Reshaping a minibinder against a bacterial cytochrome c domain-containing protein

The target was a bacterial cytochrome c domain-containing protein, or possibly one domain of it: MKKTAIAVIALTLFAAAGTSLRAGEAAKSAAELEKEKAMKEPFANDLGPDKLDVSAYPKEAQEGYKALQAKCTVCHTASRPLNSQFVEADGKDAGARDANAAKMMKEDADYAKSKFVWQLEGGIWQRYVKRMMNKPGCTVTKDDGKKIWTFLAHDSRARKTGANKASWKAHREKLLADFKAKFPKRYEELYAEKH

The starting design was an 85-residue minibinder: MTKEEIKERLAEILRELDEEYVEENGGSESFFEAFFAEVYIMDTSDWDEEVREFFEEHKDELGDIVWDSDKWDLEEILEEFFEKI

In silico complex, binder last:
């Protein structure tokens, strides 16, 4: 399934092949089609708030937040990035991170269940912002991407570490519990223990 | 200060910040990457004025190197940065 980035190609063929010929649907933009797809595949993040008070953040992070709200939300809700929790282990490069993740999955029962692991997420956000910049209908420029990255990394540090760590953990626990109740099959796909 | 002296002092400051960040956060590239993601919002108010002004003049170039990188080695990033400026 995941090795079928071919599924992305199939989506492209789907967008090109026949469903674009429906009356009225020929008017839908690529961004609108991508948003429809994204909202059919929910994450626990989507159940969280879609706004954040950034007035205490540095000005460049506030600019990134504004760019996120204006440009990332054309494809999915702002809730999705604002309430994300990543399970990626630390490491100097992708190979080291993969090895450390595999080790932690075997050795740490809480990491294997992973809803509570707090990590600074700068590199993960860089990769996700770059991926979103490549989606059909995205208007995020490189300058926008750097500002969005700045905001997301700062926000992850501000809300997921230090004095706010316990509050963030509780927030994620609630989202996961609500998501399991509302979308039990999707919860099993996304958040149940995997190796 | 000469340009070379400013570069050396800036490298010392960035290494010190990175070392403190790594020690506080358990020595990971994820923490290191988050540190560089904040290059645009670093608090430089207590830096020597010439070093701060040089950094502010060139921090977009550092940000571009960090944004374009798929590796997060501080010395490799600094080497590329100082070669460009």
């Amino acid at each position: 399934m995941k090795k079928t980035a071919i599924a992305v190609i199939a989506l492209t063929l789907f967008a090109a092949a026949g469903t674009s010929l429906r009356a009225g649907e020929a008017a839908k933009s690529a961004a609108e089609l991508e948003k429809e797809k994204a909202m059919k595949e929910p994450f626990a993040n989507d159940l969280g708030p879609d706004k954040l008070d950034v007035s205490a953040y540095p000005k460049e992070a506030q600019e990134g937040y504004k760019a996120l709200q204006a440009k990332c939300t054309v494809c999915h809700t702002a809730s999705r990035p604002l309430n994300s929790q990543f399970v990626e282990a630390d490491g100097k490069d992708a190979g080291a991170r993969d090895a450390n993740a595999a080790k932690m999955m075997k050795e740490d029962a809480d990491y294997a269940k992973s809803k509570f692991v707090w990590q600074l997420e700068g590199g993960i956000w860089q990769r996700y912002v770059k991926r979103m910049m490549n989606k059909p209908g995205c208007t995020v420029t490189k300058d926008d991407g750097k500002k969005i990255w700045t905001f997301l990394a700062h926000d992850s540090r501000a809300r997921k570490t230090g004095a706010n760590k316990a509050s963030w953990k509780a927030h994620r626990e609630k989202l996961l519990a609500d998501f399991k109740a509302k979308f039990p099959k999707r919860y099993e796909e996304l958040y149940a223990e995997k190796h | 200060m000469t340009k070379e002296e400013i570069k050396e002092r800036l490298a010392e400051i960035l290494r010190e910040l990175d070392e403190e960040y790594v020690e506080e956060n358990g020595g990971s590239e994820s923490f290191f990457e988050a540190f560089f993601a904040e290059v645009y919002i670093m608090d430089t108010s207590d830096w020597d004025e010439e070093v701060r002004e040089f950094f502010e003049e060139h921090k977009d170039e550092l940000g571009d190197i960090v944004w374009d990188s798929d590796k997060w080695d501080l010395e490799e990033i600094l080497e590329e940065f100082f070669e460009k400026i």

The site combined target helices with loops around D90 and L120. Binder W67 lay among target residues including V129, M133, K146 and W149, while binder I41 rested against target P58, E60, T150 and H154. The binder's E38, D64 and D68 formed salt bridges with target R157, K146 and K142, respectively. All structures and outcomes here were computed rather than measured, and may be mistaken.

Trial 1 changed the binder's E to H at position 29 and Y to D at position 40. E29 had grazed target G91 and R97, and Y40 target K146 and T150. The variant ranked far worse than the start and could not be placed reliably on the target.

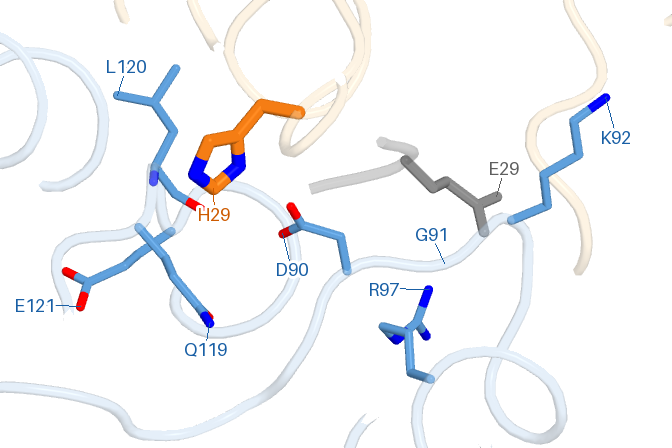
E to H at position 29, overlaid on the earlier pose near target G91 and R97, with the old side chain gray, the new one orange and target residues blue. In every panel, a dashed line is a polar contact in that particular model; the text counts only contacts that most of the models share.

Trial 2 combined E to M at position 29, S to A at 30 and E to R at 38. Binder E29 and S30 had brushed target R97, while E38 paired with target R157. Predicted affinity was lower, with no dependable pose. Arginine at 38 may have turned an attraction into a repulsion.

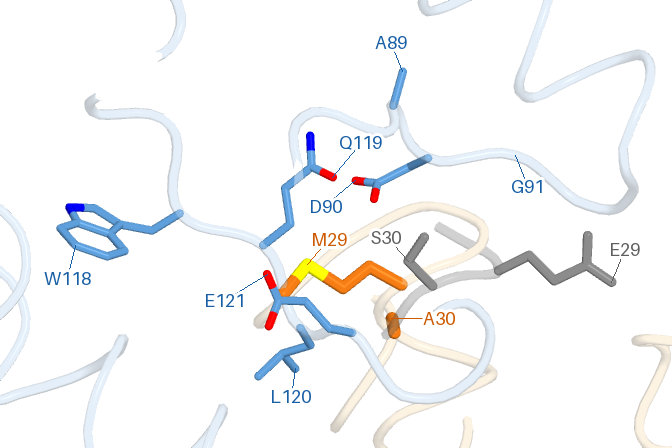
E to M at position 29 and S to A at 30, overlaid on the earlier pose near target D90 and L120.

Trial 3 made A to V at position 34, F to N at 35 and D to L at 60. Of these binder residues, only D60 had reached the target, lightly, at K146. The design ranked worse. Its placement was uncertain, and the old contacts offered little explanation.

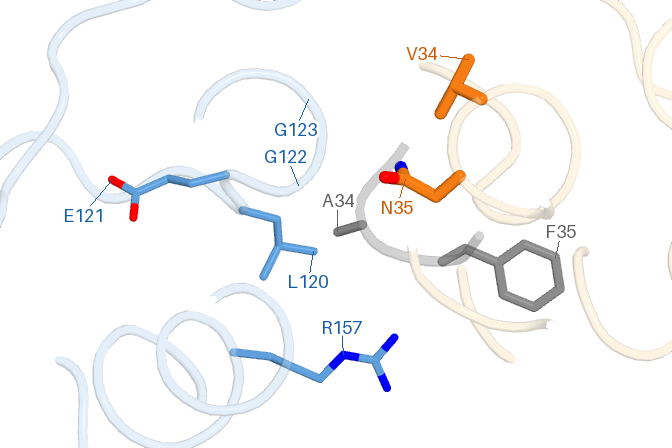
A to V at position 34 and F to N at 35, overlaid on the earlier pose near target L120 and R157.

Trial 4 introduced N to M at position 25, A to N at 34 and A to I at 37. Only binder A37 had a steady partner, target A153. Predicted affinity was much lower, and no clear pose emerged. Branched isoleucine may have been too bulky for alanine's space.

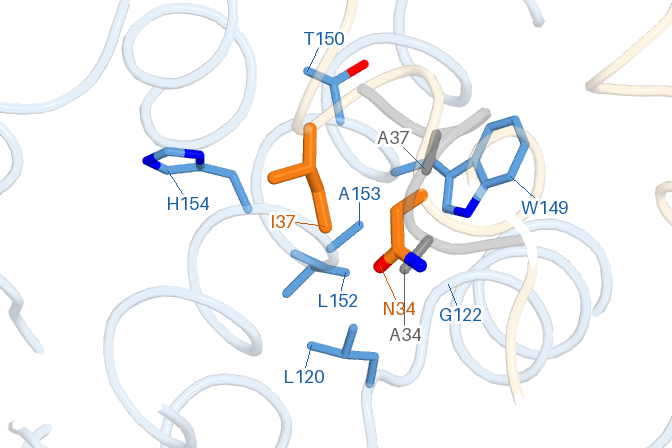
A to I at position 37 and A to N at 34, overlaid on the earlier pose near target L120 and A153.

Trial 5 tried Y to F at position 21, E to D at 29 and F to Y at 31. Binder Y21 had touched target L120 and hydrogen-bonded to R157; binder E29 had only glancing contacts, and F31 no steady ones. These conservative replacements were predicted to be damaging, with no trustworthy pose to show why.

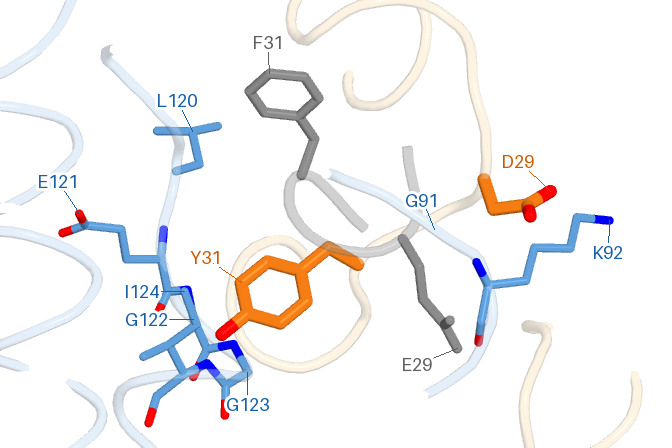
F to Y at position 31 and E to D at 29, overlaid on the earlier pose near target G91 and L120.

Trial 6 brought E to H at position 29, I to W at 41 and W to D at 67. These binder positions had faced target G91, H154 and W149, respectively. The variant ranked worse and lacked a reliable pose. A small, charged aspartate probably could not replace tryptophan's broad nonpolar surface.

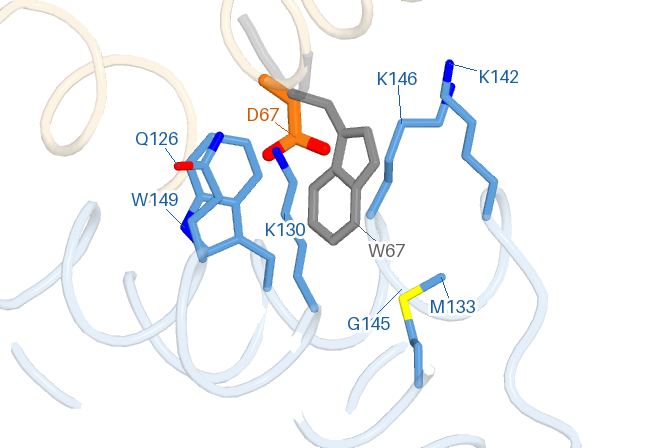
W to D at position 67, overlaid on the earlier pose near target M133 and W149.

Trial 7 changed F to S at position 31, Y to D at 40 and D to F at 60. Binder F31 had no steady partner, while Y40 and D60 both skimmed target K146. It ranked far worse, its placement unresolved. Both designs with aspartate at 40 thus fell steeply, possibly because target E60 repelled the added acid.

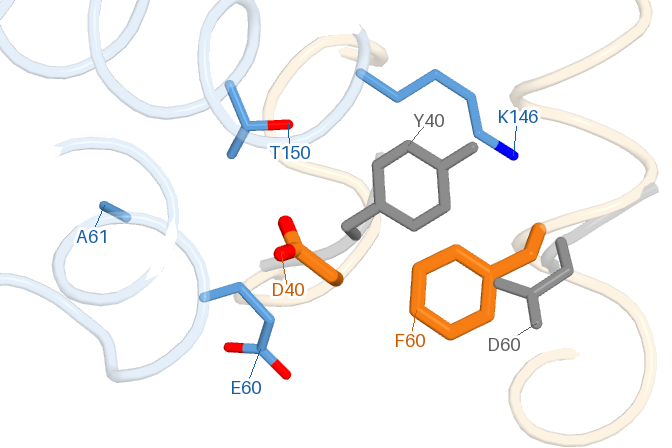
Y to D at position 40 and D to F at 60, overlaid on the earlier pose near target E60 and K146.

Trial 8 used A to G at position 34, Y to M at 40 and D to F at 60. The old residues had offered at most light contact, with target K146 and T150. Predicted affinity was lower and the pose doubtful. The milder drop than in trial 7 suggested that uncharged methionine suited position 40 better than aspartate, though other replacements also differed.

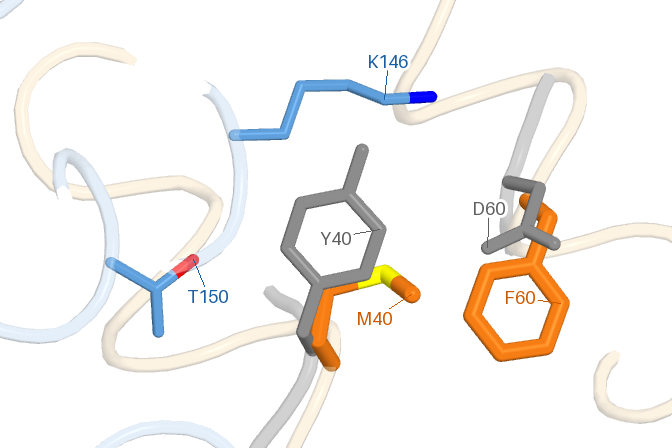
Y to M at position 40 and D to F at 60, with target K146 and T150.

Trial 9 made A to Q at position 37, I to P at 41 and W to V at 67, where the binder had met target A153, H154 and W149, respectively. The combination was predicted to be damaging and gave no convincing pose. Proline may have disturbed the binder's second helix, and valine likely left tryptophan's space underfilled.

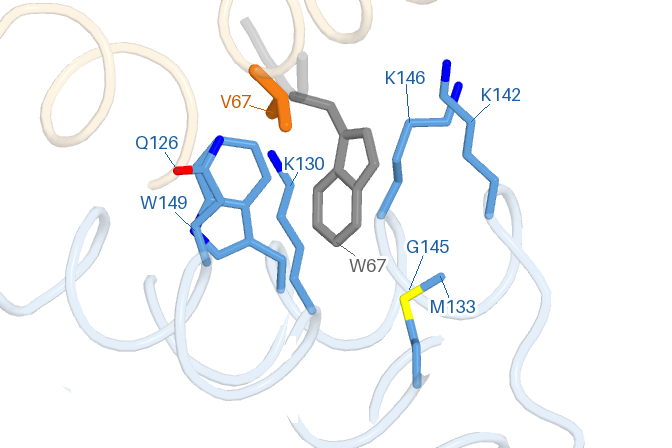
W to V at position 67, overlaid on the earlier pose near target M133 and W149.

Trial 10, still built on the start, combined Y to F at position 21, S to Y at 28 and G to L at 63. Binder Y21 had contacted target L120 and R157, S28 target D90, and G63, faintly, target K146. This design ranked better and became the current lead.

The pose shifted. Binder L63 settled against target K146, W149 and T150, while binder F21 and Y28 had no steady partners. Binder Y40 gained contact with target E60, but I41 lost target T150 and W67 lost its backbone hydrogen bond to target Q126. Leucine's added nonpolar surface was a plausible cause of the gain, though it was not tested alone.

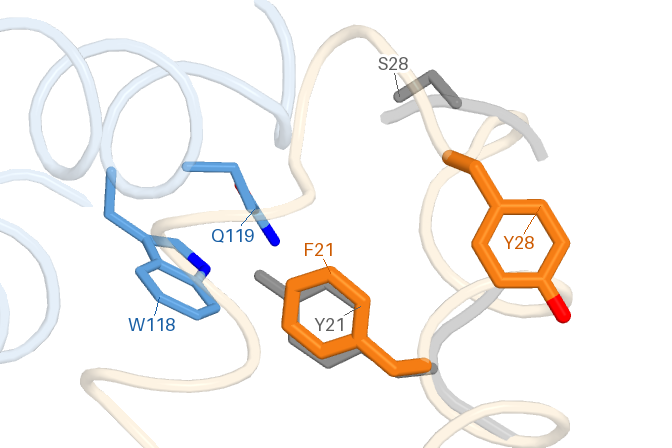
S to Y at position 28 and Y to F at 21 near target W118 and Q119, with the old binder overlaid on the new pose.

Trial 11 introduced L to D at position 63, D to Y at 64 and W to E at 67. Binder L63 and W67 had shared target W149, and D64 had formed salt bridges with target K142 and K146. Predicted affinity was far lower than the current lead's, with no reliable pose. Even near lysines, new acids apparently could not make up for the lost packing and ion pairs.

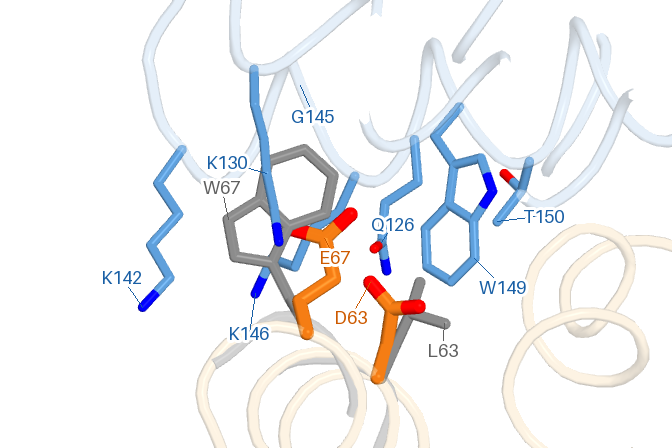
W to E at position 67 and L to D at 63, overlaid on the earlier pose near target K146 and W149.

Trial 12 paired F to V at position 31 with A to T at 34. In the current lead, F31 leaned on target Q119 and L120, while binder A34 made no steady contact. The pair ranked far better and was carried forward.

Both new residues touched target L120, and binder T34 hydrogen-bonded to the backbone of target G122. Binder E38 also gained packing and a hydrogen bond with target H154. Threonine, with a methyl and a hydroxyl, probably suited a loop offering both a leucine and accessible backbone, although valine may have contributed too.

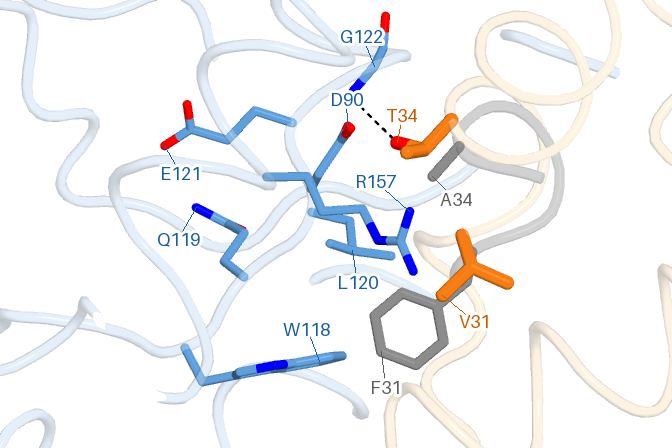
A to T at position 34 and F to V at 31, with target Q119, L120 and G122.

Trial 13 tried Y to L at position 28, V to K at 66 and W to V at 67. Binder Y28 now lay against target N100, K103, M104 and W118, V66 grazed target Q126 and W149, and W67 filled its usual pocket. The replacements were predicted to be highly damaging, leaving the pose uncertain. Losing the tryptophan ring was again a likely factor.

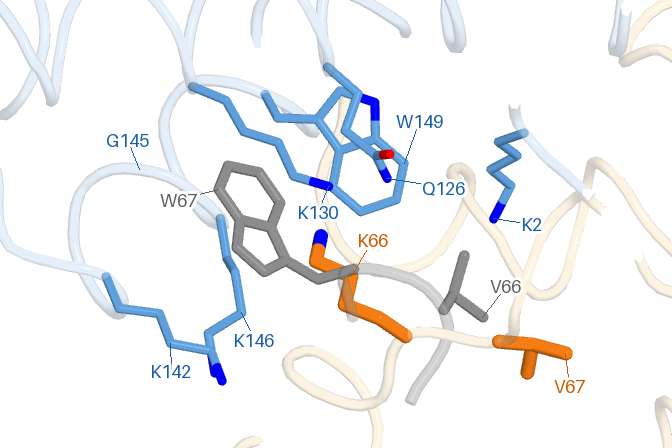
W to V at position 67 and V to K at 66, overlaid on the earlier pose near target Q126, K130 and W149.

Trial 14 changed S to D at position 30 and W to Q at 72, which had touched target D90 and K92, respectively. It ranked far worse than the current lead. In a shifted pose, binder D30 had no steady partner and Q72 hydrogen-bonded to target Q126. Binder F32 gained target D90 and G91, but binder Y28 lost target K103 and M104. Removing W72 may have helped unsettle the arrangement.

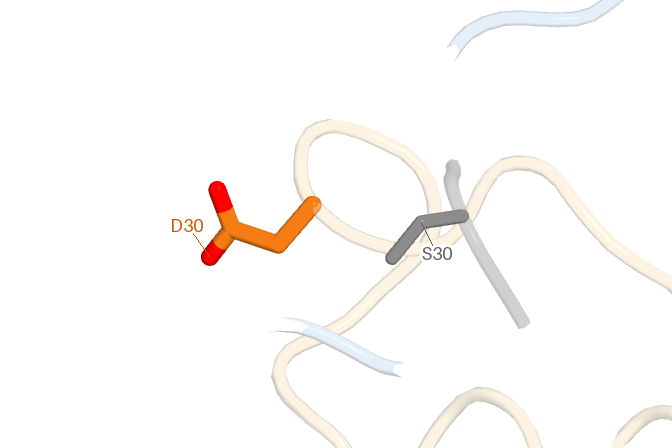
S to D at position 30, with the old binder overlaid on the new pose and no target residue near enough to draw.

Trial 15 combined Y to S at position 28, S to D at 30 and E to L at 33. Binder Y28 had contacted the patch around target M104, S30 target D90, and E33 target G122, G123 and W149. Predicted affinity was higher, and all three replacements were kept.

Binder S28 hydrogen-bonded to target D90, L33 kept glutamate's partners without its charge, and binder E29 gained a salt bridge with target R127. Binder D30 hydrogen-bonded to target Q119 and the backbone of G123 and I124, despite the like charge of target D90 nearby. Backbone amides can stabilize a carboxylate, but given trial 14, any benefit from this aspartate seemed to depend on the residues accompanying it.

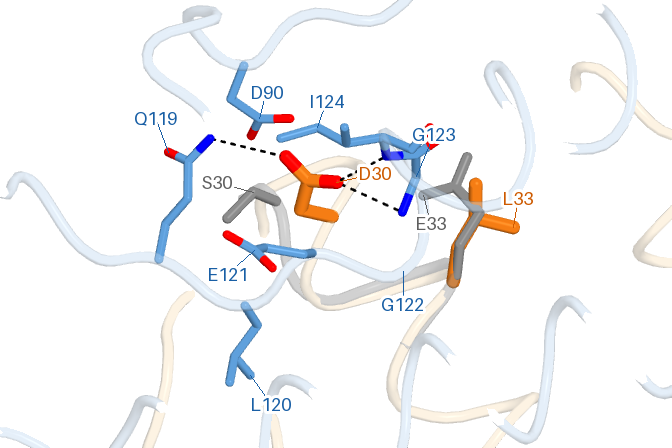
S to D at position 30 and E to L at 33, with target D90, Q119, G123 and I124.

The trial 15 design was the best overall, ranking far better than the start with a confidently predicted interface: MTKEEIKERLAEILRELDEEFVEENGGSEDVFLTFFAEVYIMDTSDWDEEVREFFEEHKDELLDIVWDSDKWDLEEILEEFFEKI

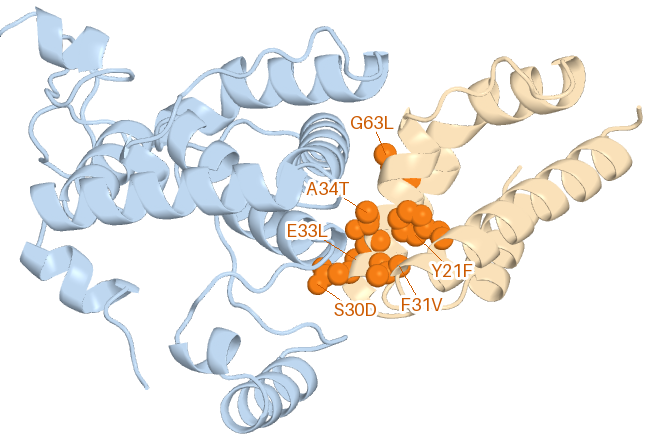
The whole final complex, with the target pale blue, the binder pale orange and side chains that differ from the start as orange spheres.

Against the target's helices, the predictions favored a nonpolar core: a large aromatic at binder position 67, leucine at 63 beside target W149, a small residue at 37 and isoleucine at 41. Binder acids at 38, 64 and 68 complemented target R157, K146 and K142. Along the target loop around L120, they favored nonpolar binder residues F21, V31 and L33 mixed with short hydrogen-bonding side chains at 30 and 34, plus serine at 28 facing target D90.

The predictions argued against replacing binder W67, putting aspartate at 40, enlarging position 37 or reversing the charge at 38. Every trial changed several residues together, so each of these preferences remained an inference.